The target is a nucleotidyltransferase domain-containing protein from Paenibacillus.

Target sequence: MRSSEISNLNFLVEKEKLALAEVLHRIEGPFKVREAILFGSKARGDFEQESDIDLLVLTELEDHPENRHYLSDMLFDVNPCYEPPISVTYFNKDDWDSGKVLPTFKSNVLKDGVQVVF

Starting antibody Fv, numbered sequentially along each chain: VH: QITLKESGPTLVKPTQTLTLTCTFSGFSMSTSWMEVSWIRQPPGKALEWLALIFWNGGTGNNPSLKSRLTVTKDTSKNQVVLTMTNMDPVDTATYYCARSKSMTSFAYWGQGTLVTVSS VL: DIQMTQSPSSLSTSVGDRVTITCRASQGISIYVAWYQQKPGKAPKLLIYEAKTLQSGVASRFSGSGSGTDFTFTISSLQPEDVATYFCQQRKRGSATFGQGTKLEIK

A model of the two together, with the target as the first chain:
């Protein structure tokens, strides 16, 4: 899986790079983000202009329904300022490494994803 | 109206543990994406960020001090508490609590409390 | 850790003059810079956040610019009440780091 700084993500326009940076800036602390990975159609290069930006974050937090709610609220505030919307999926890093994730999803992310240096 | 106020001892002896309480009004730590930080300023010197606590109970500490710092909150009392161990005369400073804005800046500050560390 | 190098350390100038203070970050911090005013015995007051956005209730003579590593704070026309120390501050991630300050005086 290749790695890139946000400024070098050539499949994103400047507004999208700013949106990605803002989301990561907000969530890194409270969610103790260890890794961030772009996946989905934008990362594969088979996207339409209006396709969502699919972001996976691997965190030190245990999965909890409240955390999905907090992310949804934050994204609602940020996404109207940036287009296309950013979709965030998160997993606990240890769960990810130990295989407590659907194998097909993990395999596709590792194959096609771009690790974000932020 | 958002207000914050620091309270605790103003004189501490070397090696003792400092406990400061931030009591605030006009916002709640139950609000999503809320955070409160502790920041100090030695007399005549730059501000130094110490620690924070997020609405979800997560914390962050200044790496140079992290073994000495603990931050907790009591959401129902609108309080955040800083504990700093093994105080030394170089820790003499005005201590502030502050509410962050946009995870970047500190828009609301308490008045500060001067803590002197001496024998 | 990200260092903020602020200059000048002190400045003495006249009412009505344009004041410029700069900060340089030791690494790229995008727009995650704030500027504060602090008067003796008082807590800092936020003036500018996210490099250029004016905080609510702050006079329009204050402005900020820059991105990446180089940031500038400007007072377009110095007023007597602007005598204070001014600080830059970064918080791209985790810890905040403050500049040492610029003491602004009127001749």
């Amino acid at each position: 899986m290749r790695s890139s700084e946000i400024s070098n993500l050539n499949f994103l326009v400047e507004k999208e790079k700013l949106a990605l940076a803002e989301v990561l800036h907000r969530i890194e602390g409270p969610f103790k983000v260890r890794e961030a990975i772009l996946f989905g159609s934008k990362a594969r290069g088979d996207f339409e202009q209006e396709s969502d930006i699919d972001l996976l974050v691997l965190t030190e937090l245990e999965d909890h329904p409240e955390n999905r709610h907090y992310l949804s609220d934050m994204l609602f505030d940020v996404n109207p300022c940036y287009e296309p919307p950013i979709s965030v999926t998160y997993f606990n890093k240890d769960d990810w490494d130990s295989g407590k994730v659907l194998p097909t999803f993990k395999s596709n992310v590792l194959k096609d994803g771009v690790q974000v240096v932020f | 109206q958002i207000t914050l106020k620091e309270s605790g001892p103003t004189l501490v002896k070397p090696t003792q543990t400092l406990t400061l309480t931030c009591t605030f009004s006009g916002f709640s730590m139950s609000t999503s994406w809320m955070e409160v930080s502790w920041i100090r300023q030695p007399p005549g010197k730059a501000l130094e960020w110490l620690a924070l606590i997020f609405w979800n109970g997560g914390t962050g500490n200044n790496p140079s001090l992290k073994s000495r710092l603990t931050v907790t909150k009591d959401t129902s009392k609108n309080q955040v508490v800083l504990t700093m161990t093994n105080m030394d005369p170089v820790d003499t400073a005005t201590y502030y609590c502050a509410r962050s804005k946009s995870m970047t800046s500190f828009a609301y500050w308490g008045q500060g409390t001067l803590v002197t560390v001496s024998s | 850790d990200i260092q903020m190098t602020q200059s000048p350390s002190s400045l003495s100038t006249s009412v009505g003059d344009r004041v410029t203070i700069t900060c340089r970050a030791s690494q790229g911090i995008s727009i995650y810079v704030a500027w504060y005013q602090q008067k003796p015995g008082k807590a800092p007051k936020l003036l500018i956040y996210e490099a250029k956005t004016l905080q609510s209730g702050v006079a329009s003579r204050f402005s900020g610019s820059g991105s990446g590593t180089d940031f500038t704070f400007t007072i377009s026309s110095l007023q007597p009440e602007d005598v204070a120390t001014y600080f830059c501050q970064q918080r791209k991630r985790g810890s905040a780091t403050f500049g040492q300050g610029t003491k602004l005086e009127i001749k």

All structures and binding outcomes here are computational estimates, and none has been measured.

With VH N56L, the predicted interface is far worse than that of the starting parent sequence. The CDR-H2 asparagine hydrogen-bonds to the backbone of target P30, which a leucine side chain cannot do. That loss may be the cause, though the variant cannot be placed reliably on the target.

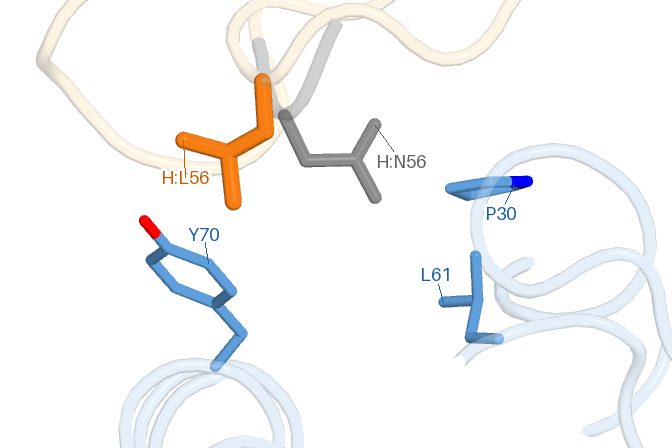
VH N56L overlaid on the parent pose near target P30, L61 and Y70, with the old side chain gray, the new one orange and target residues blue. Only one of the repeated predictions is pictured each time, with dashes for its possible hydrogen bonds; the text goes by what most predictions agree on, which may be fewer bonds.

What VL R91M does to predicted binding is strengthen it greatly, and this variant becomes the parent sequence. Both CDR-L3 side chains only graze target H25, so local contacts do not explain the gain. Elsewhere, VH W33 trades target I27 and P30 for E66, H69 and a hydrogen bond to D73, while VH S32 stops packing against target Y70.

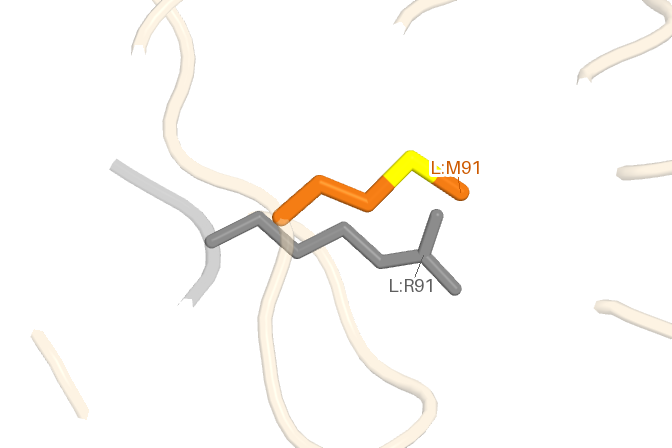
VL R91M, with no target residue close enough to draw.

In silico, VH W33G together with VH M103G should lower affinity. Glycine at VH 33, in CDR-H1, gives up the indole's packing against target E66, H69 and Y70 and its bond to D73. Glycine at VH 103, in CDR-H3, keeps the backbone hydrogen bond to target H25 but loses the packing there. Either loss could contribute, and neither mutation is kept.

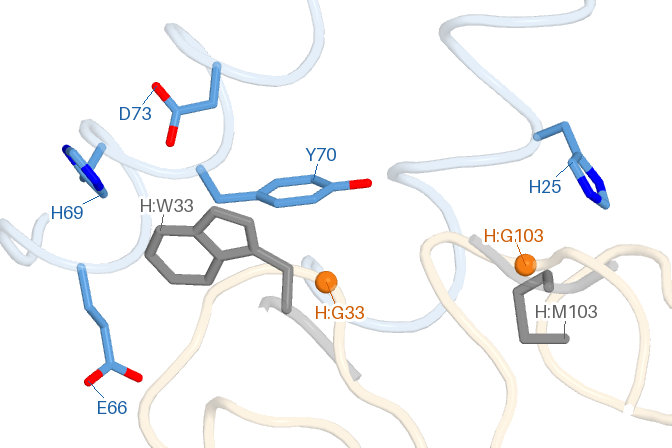
VH W33G and VH M103G with target H25, E66, H69, Y70 and D73.

The modelled interface for VL Y32T is worse than that of the parent sequence. Threonine still rests against target H25, but the CDR-L1 tyrosine's hydrogen bond to target E22 is gone, probably because the shorter side chain cannot carry its hydroxyl that far.

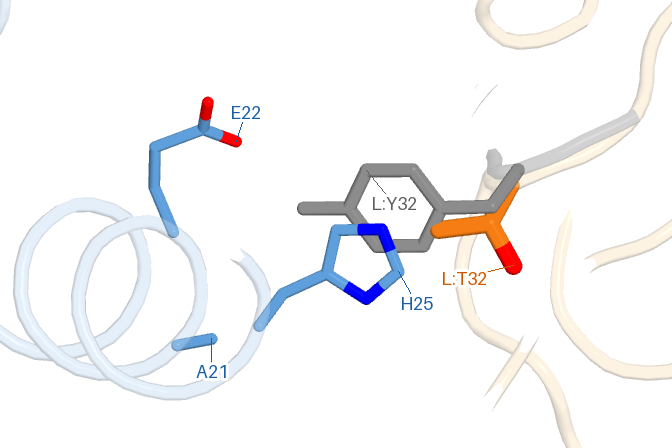
VL Y32T with target A21, E22 and H25.

The expected effect of VH W33G alone is to weaken binding. Of the tryptophan's contacts, only a faint touch on target Y70 survives. VH S32 and VH S102 pick up contacts with that tyrosine, apparently too little to replace the indole. The glycine is therefore unfavorable even with VH M103 intact.

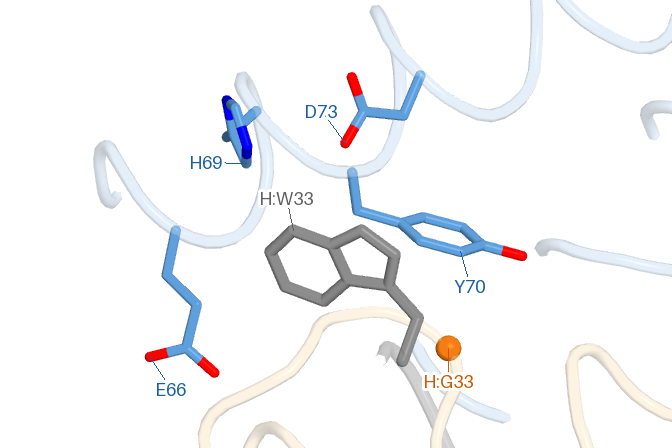
VH W33G with target E66, H69, Y70 and D73.

In silico, VL R93S should leave affinity about the same. The CDR-L3 arginine lies against target E28 and hydrogen-bonds to the backbone of target F118. Serine instead forms a hydrogen bond to target E28, which may offset those losses. The parent sequence keeps arginine.

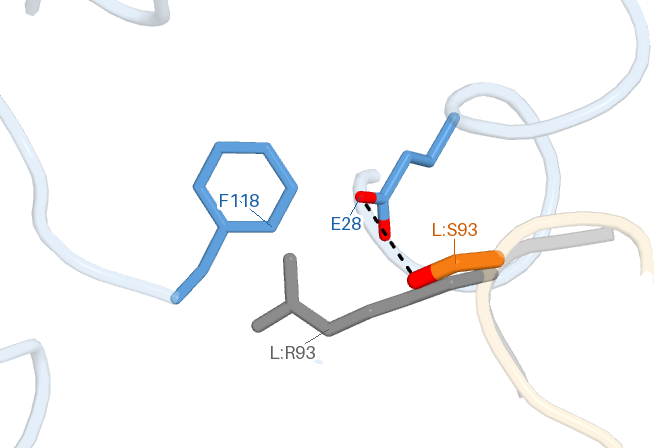
VL R93S with target E28 and F118.

For VH F54Y with VL M91H, the computed interface is worse than that of the parent sequence. Tyrosine covers target G29 and P30 as phenylalanine does. VL H91 gains a backbone hydrogen bond to target H25, while VH M103 loses its own. That exchange may be costly, but this variant does not separate the two mutations.

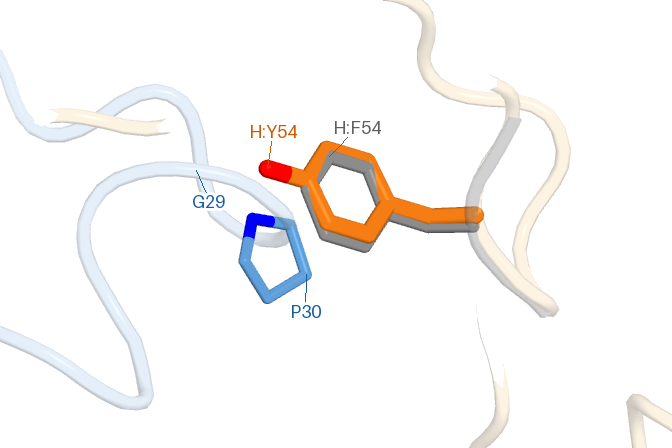
VH F54Y with target G29 and P30.

What VH W33V does to predicted binding is weaken it sharply, leaving no reliable pose. Valine presumably cannot span target E66, H69 and Y70, and its side chain has no donor for target D73. The contacts do not show why it fares worse than glycine.

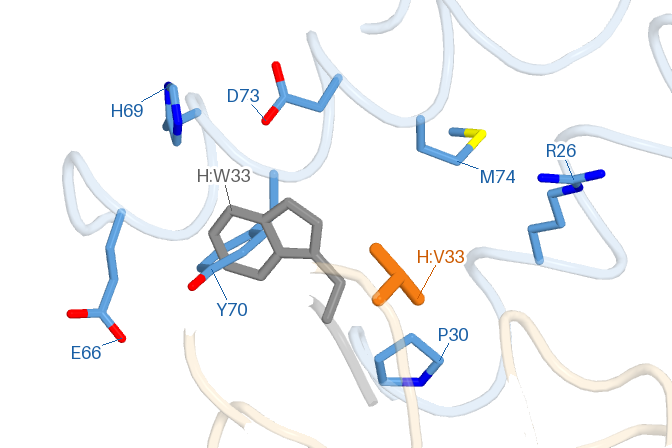
VH W33V with target residues including E66, H69, Y70 and D73.

By computation, VH T59L should have little effect on affinity. A glancing contact with target K32 becomes a backbone hydrogen bond. Such a bond needs no particular side chain, and the leucine adds no packing, which may explain the even result. The mutation is not carried forward.

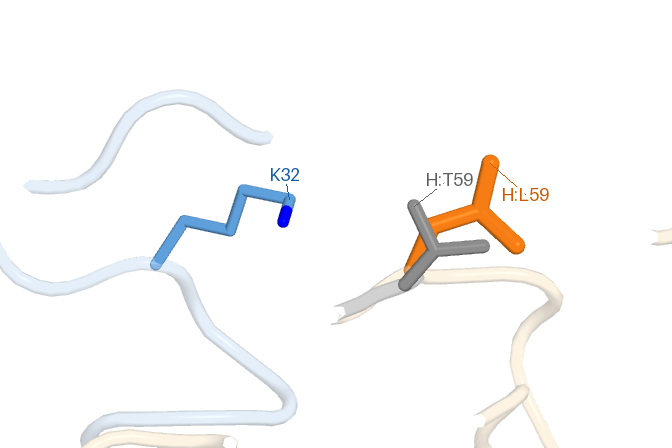
VH T59L with target K32.

The predicted interface for VH G58V is better than that of the parent sequence. Glycine in this part of CDR-H2 hardly reaches target K32, whereas valine packs against both P30 and K32. A small hydrophobic group plausibly suits the proline ring and the lysine's aliphatic stem. The mutation joins VL R91M in the parent sequence.

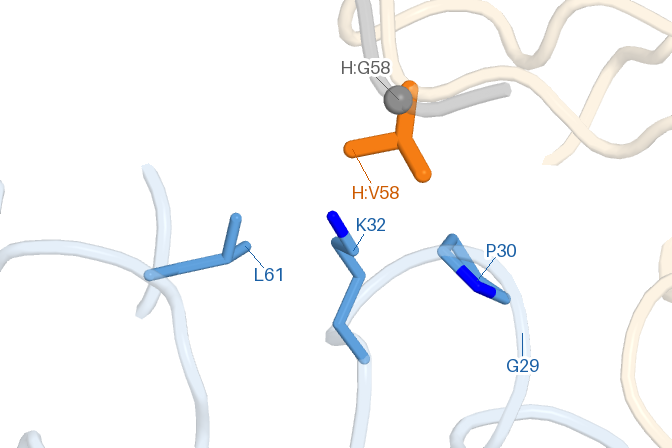
VH G58V with target G29, P30, K32 and L61.

On this background, the expected effect of VH W33G is to weaken binding. Here the parent's tryptophan lies among target R26, I27, P30, F31, Y70 and M74 and hydrogen-bonds to the Y70 backbone. Glycine merely brushes target Y70. The indole thus seems to matter in either of its modelled placements.

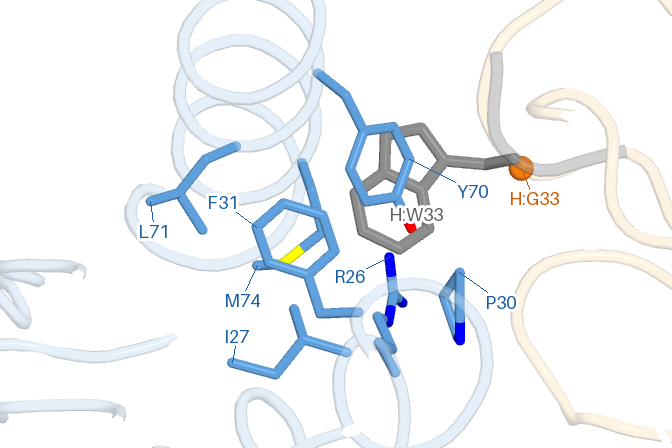
VH W33G with target R26, I27, P30, F31, Y70, L71 and M74.

In silico, VH S32K with VL R93H should lower affinity greatly. The CDR-H1 lysine keeps serine's contact with target Y70 and adds packing and a salt bridge with target D73. Histidine packs against and hydrogen-bonds to target E28, but lacks the salt bridge that arginine makes there in this parent, as well as its bond to target F118. VH S102 also loses its packing against target R26. The drop cannot be assigned to either mutation alone.

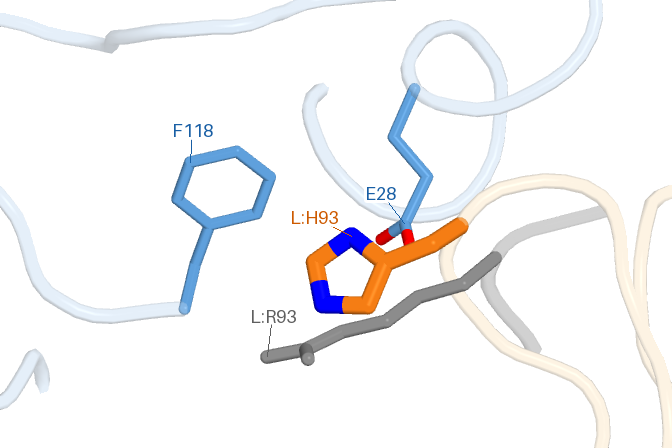
VL R93H with target E28 and F118.

The modelled interface for VH S32M is far worse than that of the parent sequence. Methionine reaches target D73 as well as Y70, but neighboring VH W33 stops packing against that tyrosine. The longer side chain may be crowding this part of the interface.

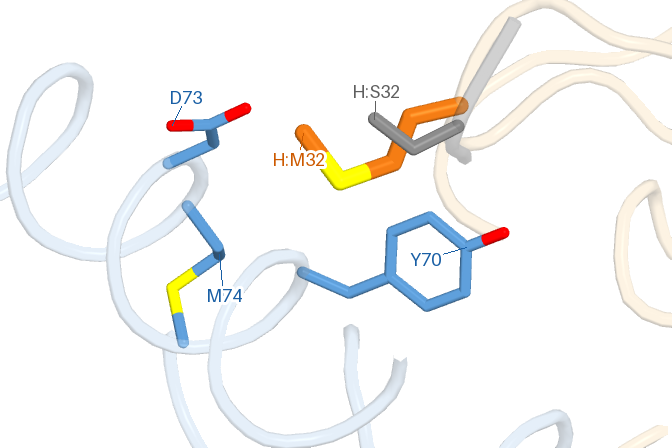
VH S32M with target Y70, D73 and M74.

What VH S32R does to predicted binding is weaken it severely. Arginine gives up the packing against target Y70 for a salt bridge with target D77. Every variant with a long side chain here, charged or neutral, fares badly, which suggests a size limit that an added salt bridge does not overcome.

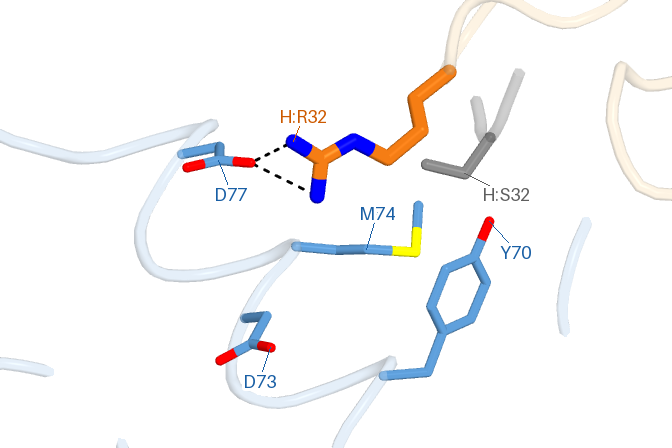
VH S32R with target Y70, D73, M74 and D77.

In silico, VH W55L with VL K92S should lower affinity steeply, and neither mutation is kept. In the parent sequence, the CDR-H2 tryptophan lies against target P30, F31 and Y70, while the CDR-L3 lysine only skims target H25 and F118. The variant has no dependable pose from which to read new contacts. Losing the broad indole against those three rings is the likelier cause, although neither mutation is tested alone.

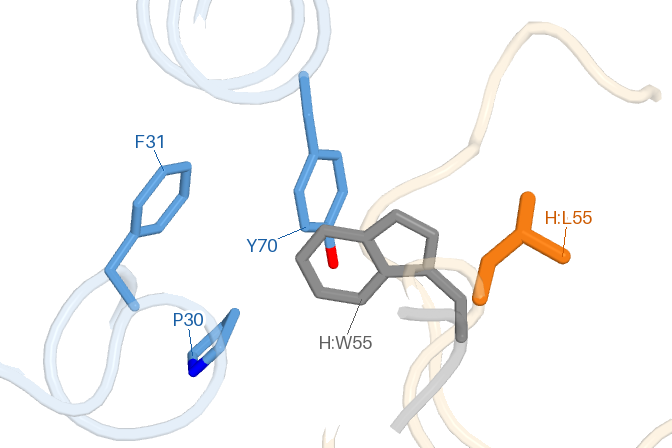
VH W55L with target P30, F31 and Y70.

For VH M34V with VH F54Y, the computed interface is better than that of the parent sequence, and both are kept. Neither residue at VH 34 makes lasting contact with the target, and the ring at VH 54 stays on target G29 and P30. At target H25, VH S102 gains a backbone hydrogen bond while VH M103 loses its packing. The benefit may come from an indirect adjustment of the loops, and neither mutation can be credited alone.

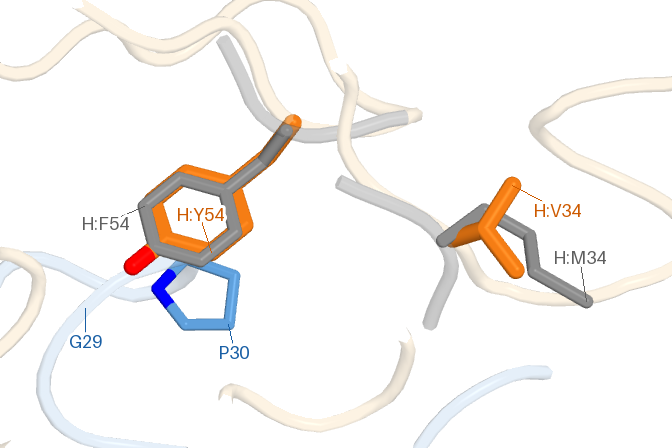
VH F54Y and VH M34V with target G29 and P30.

The best design overall carries VH M34V, VH F54Y, VH G58V and VL R91M. It has a confidently modelled interface and is predicted to bind far better than the start.

Final sequence: VH: QITLKESGPTLVKPTQTLTLTCTFSGFSMSTSWVEVSWIRQPPGKALEWLALIYWNGVTGNNPSLKSRLTVTKDTSKNQVVLTMTNMDPVDTATYYCARSKSMTSFAYWGQGTLVTVSS VL: DIQMTQSPSSLSTSVGDRVTITCRASQGISIYVAWYQQKPGKAPKLLIYEAKTLQSGVASRFSGSGSGTDFTFTISSLQPEDVATYFCQQMKRGSATFGQGTKLEIK

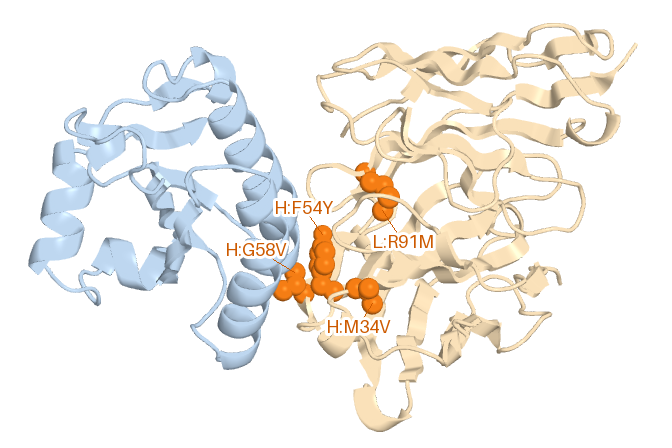
The final complex, with the target pale blue, the binder pale orange and side chains that differ from the start as orange spheres.

The predictions favor an aromatic VH surface over the target's helical residues around P30 and Y70. VH 33 calls for tryptophan, with its broad ring and hydrogen-bond donor, and VH 56 for asparagine, which bonds to the target P30 backbone. VH 55 probably needs its tryptophan too. VH 54 presents an aromatic ring to target G29 and P30, and valine does better than glycine at VH 58.

At target E22 and H25, the predictions favor the reach of VL Y32, alongside backbone hydrogen bonds from CDR-H3. Methionine is strongly preferred to arginine at VL 91, although it scarcely contacts the target. VL 93 tolerates serine and VH 59 tolerates leucine.

The changes to avoid are shrinking the contacting aromatics, replacing the VH N56 amide with a hydrophobic group, and putting a long side chain in place of VH S32, even one that offers a salt bridge.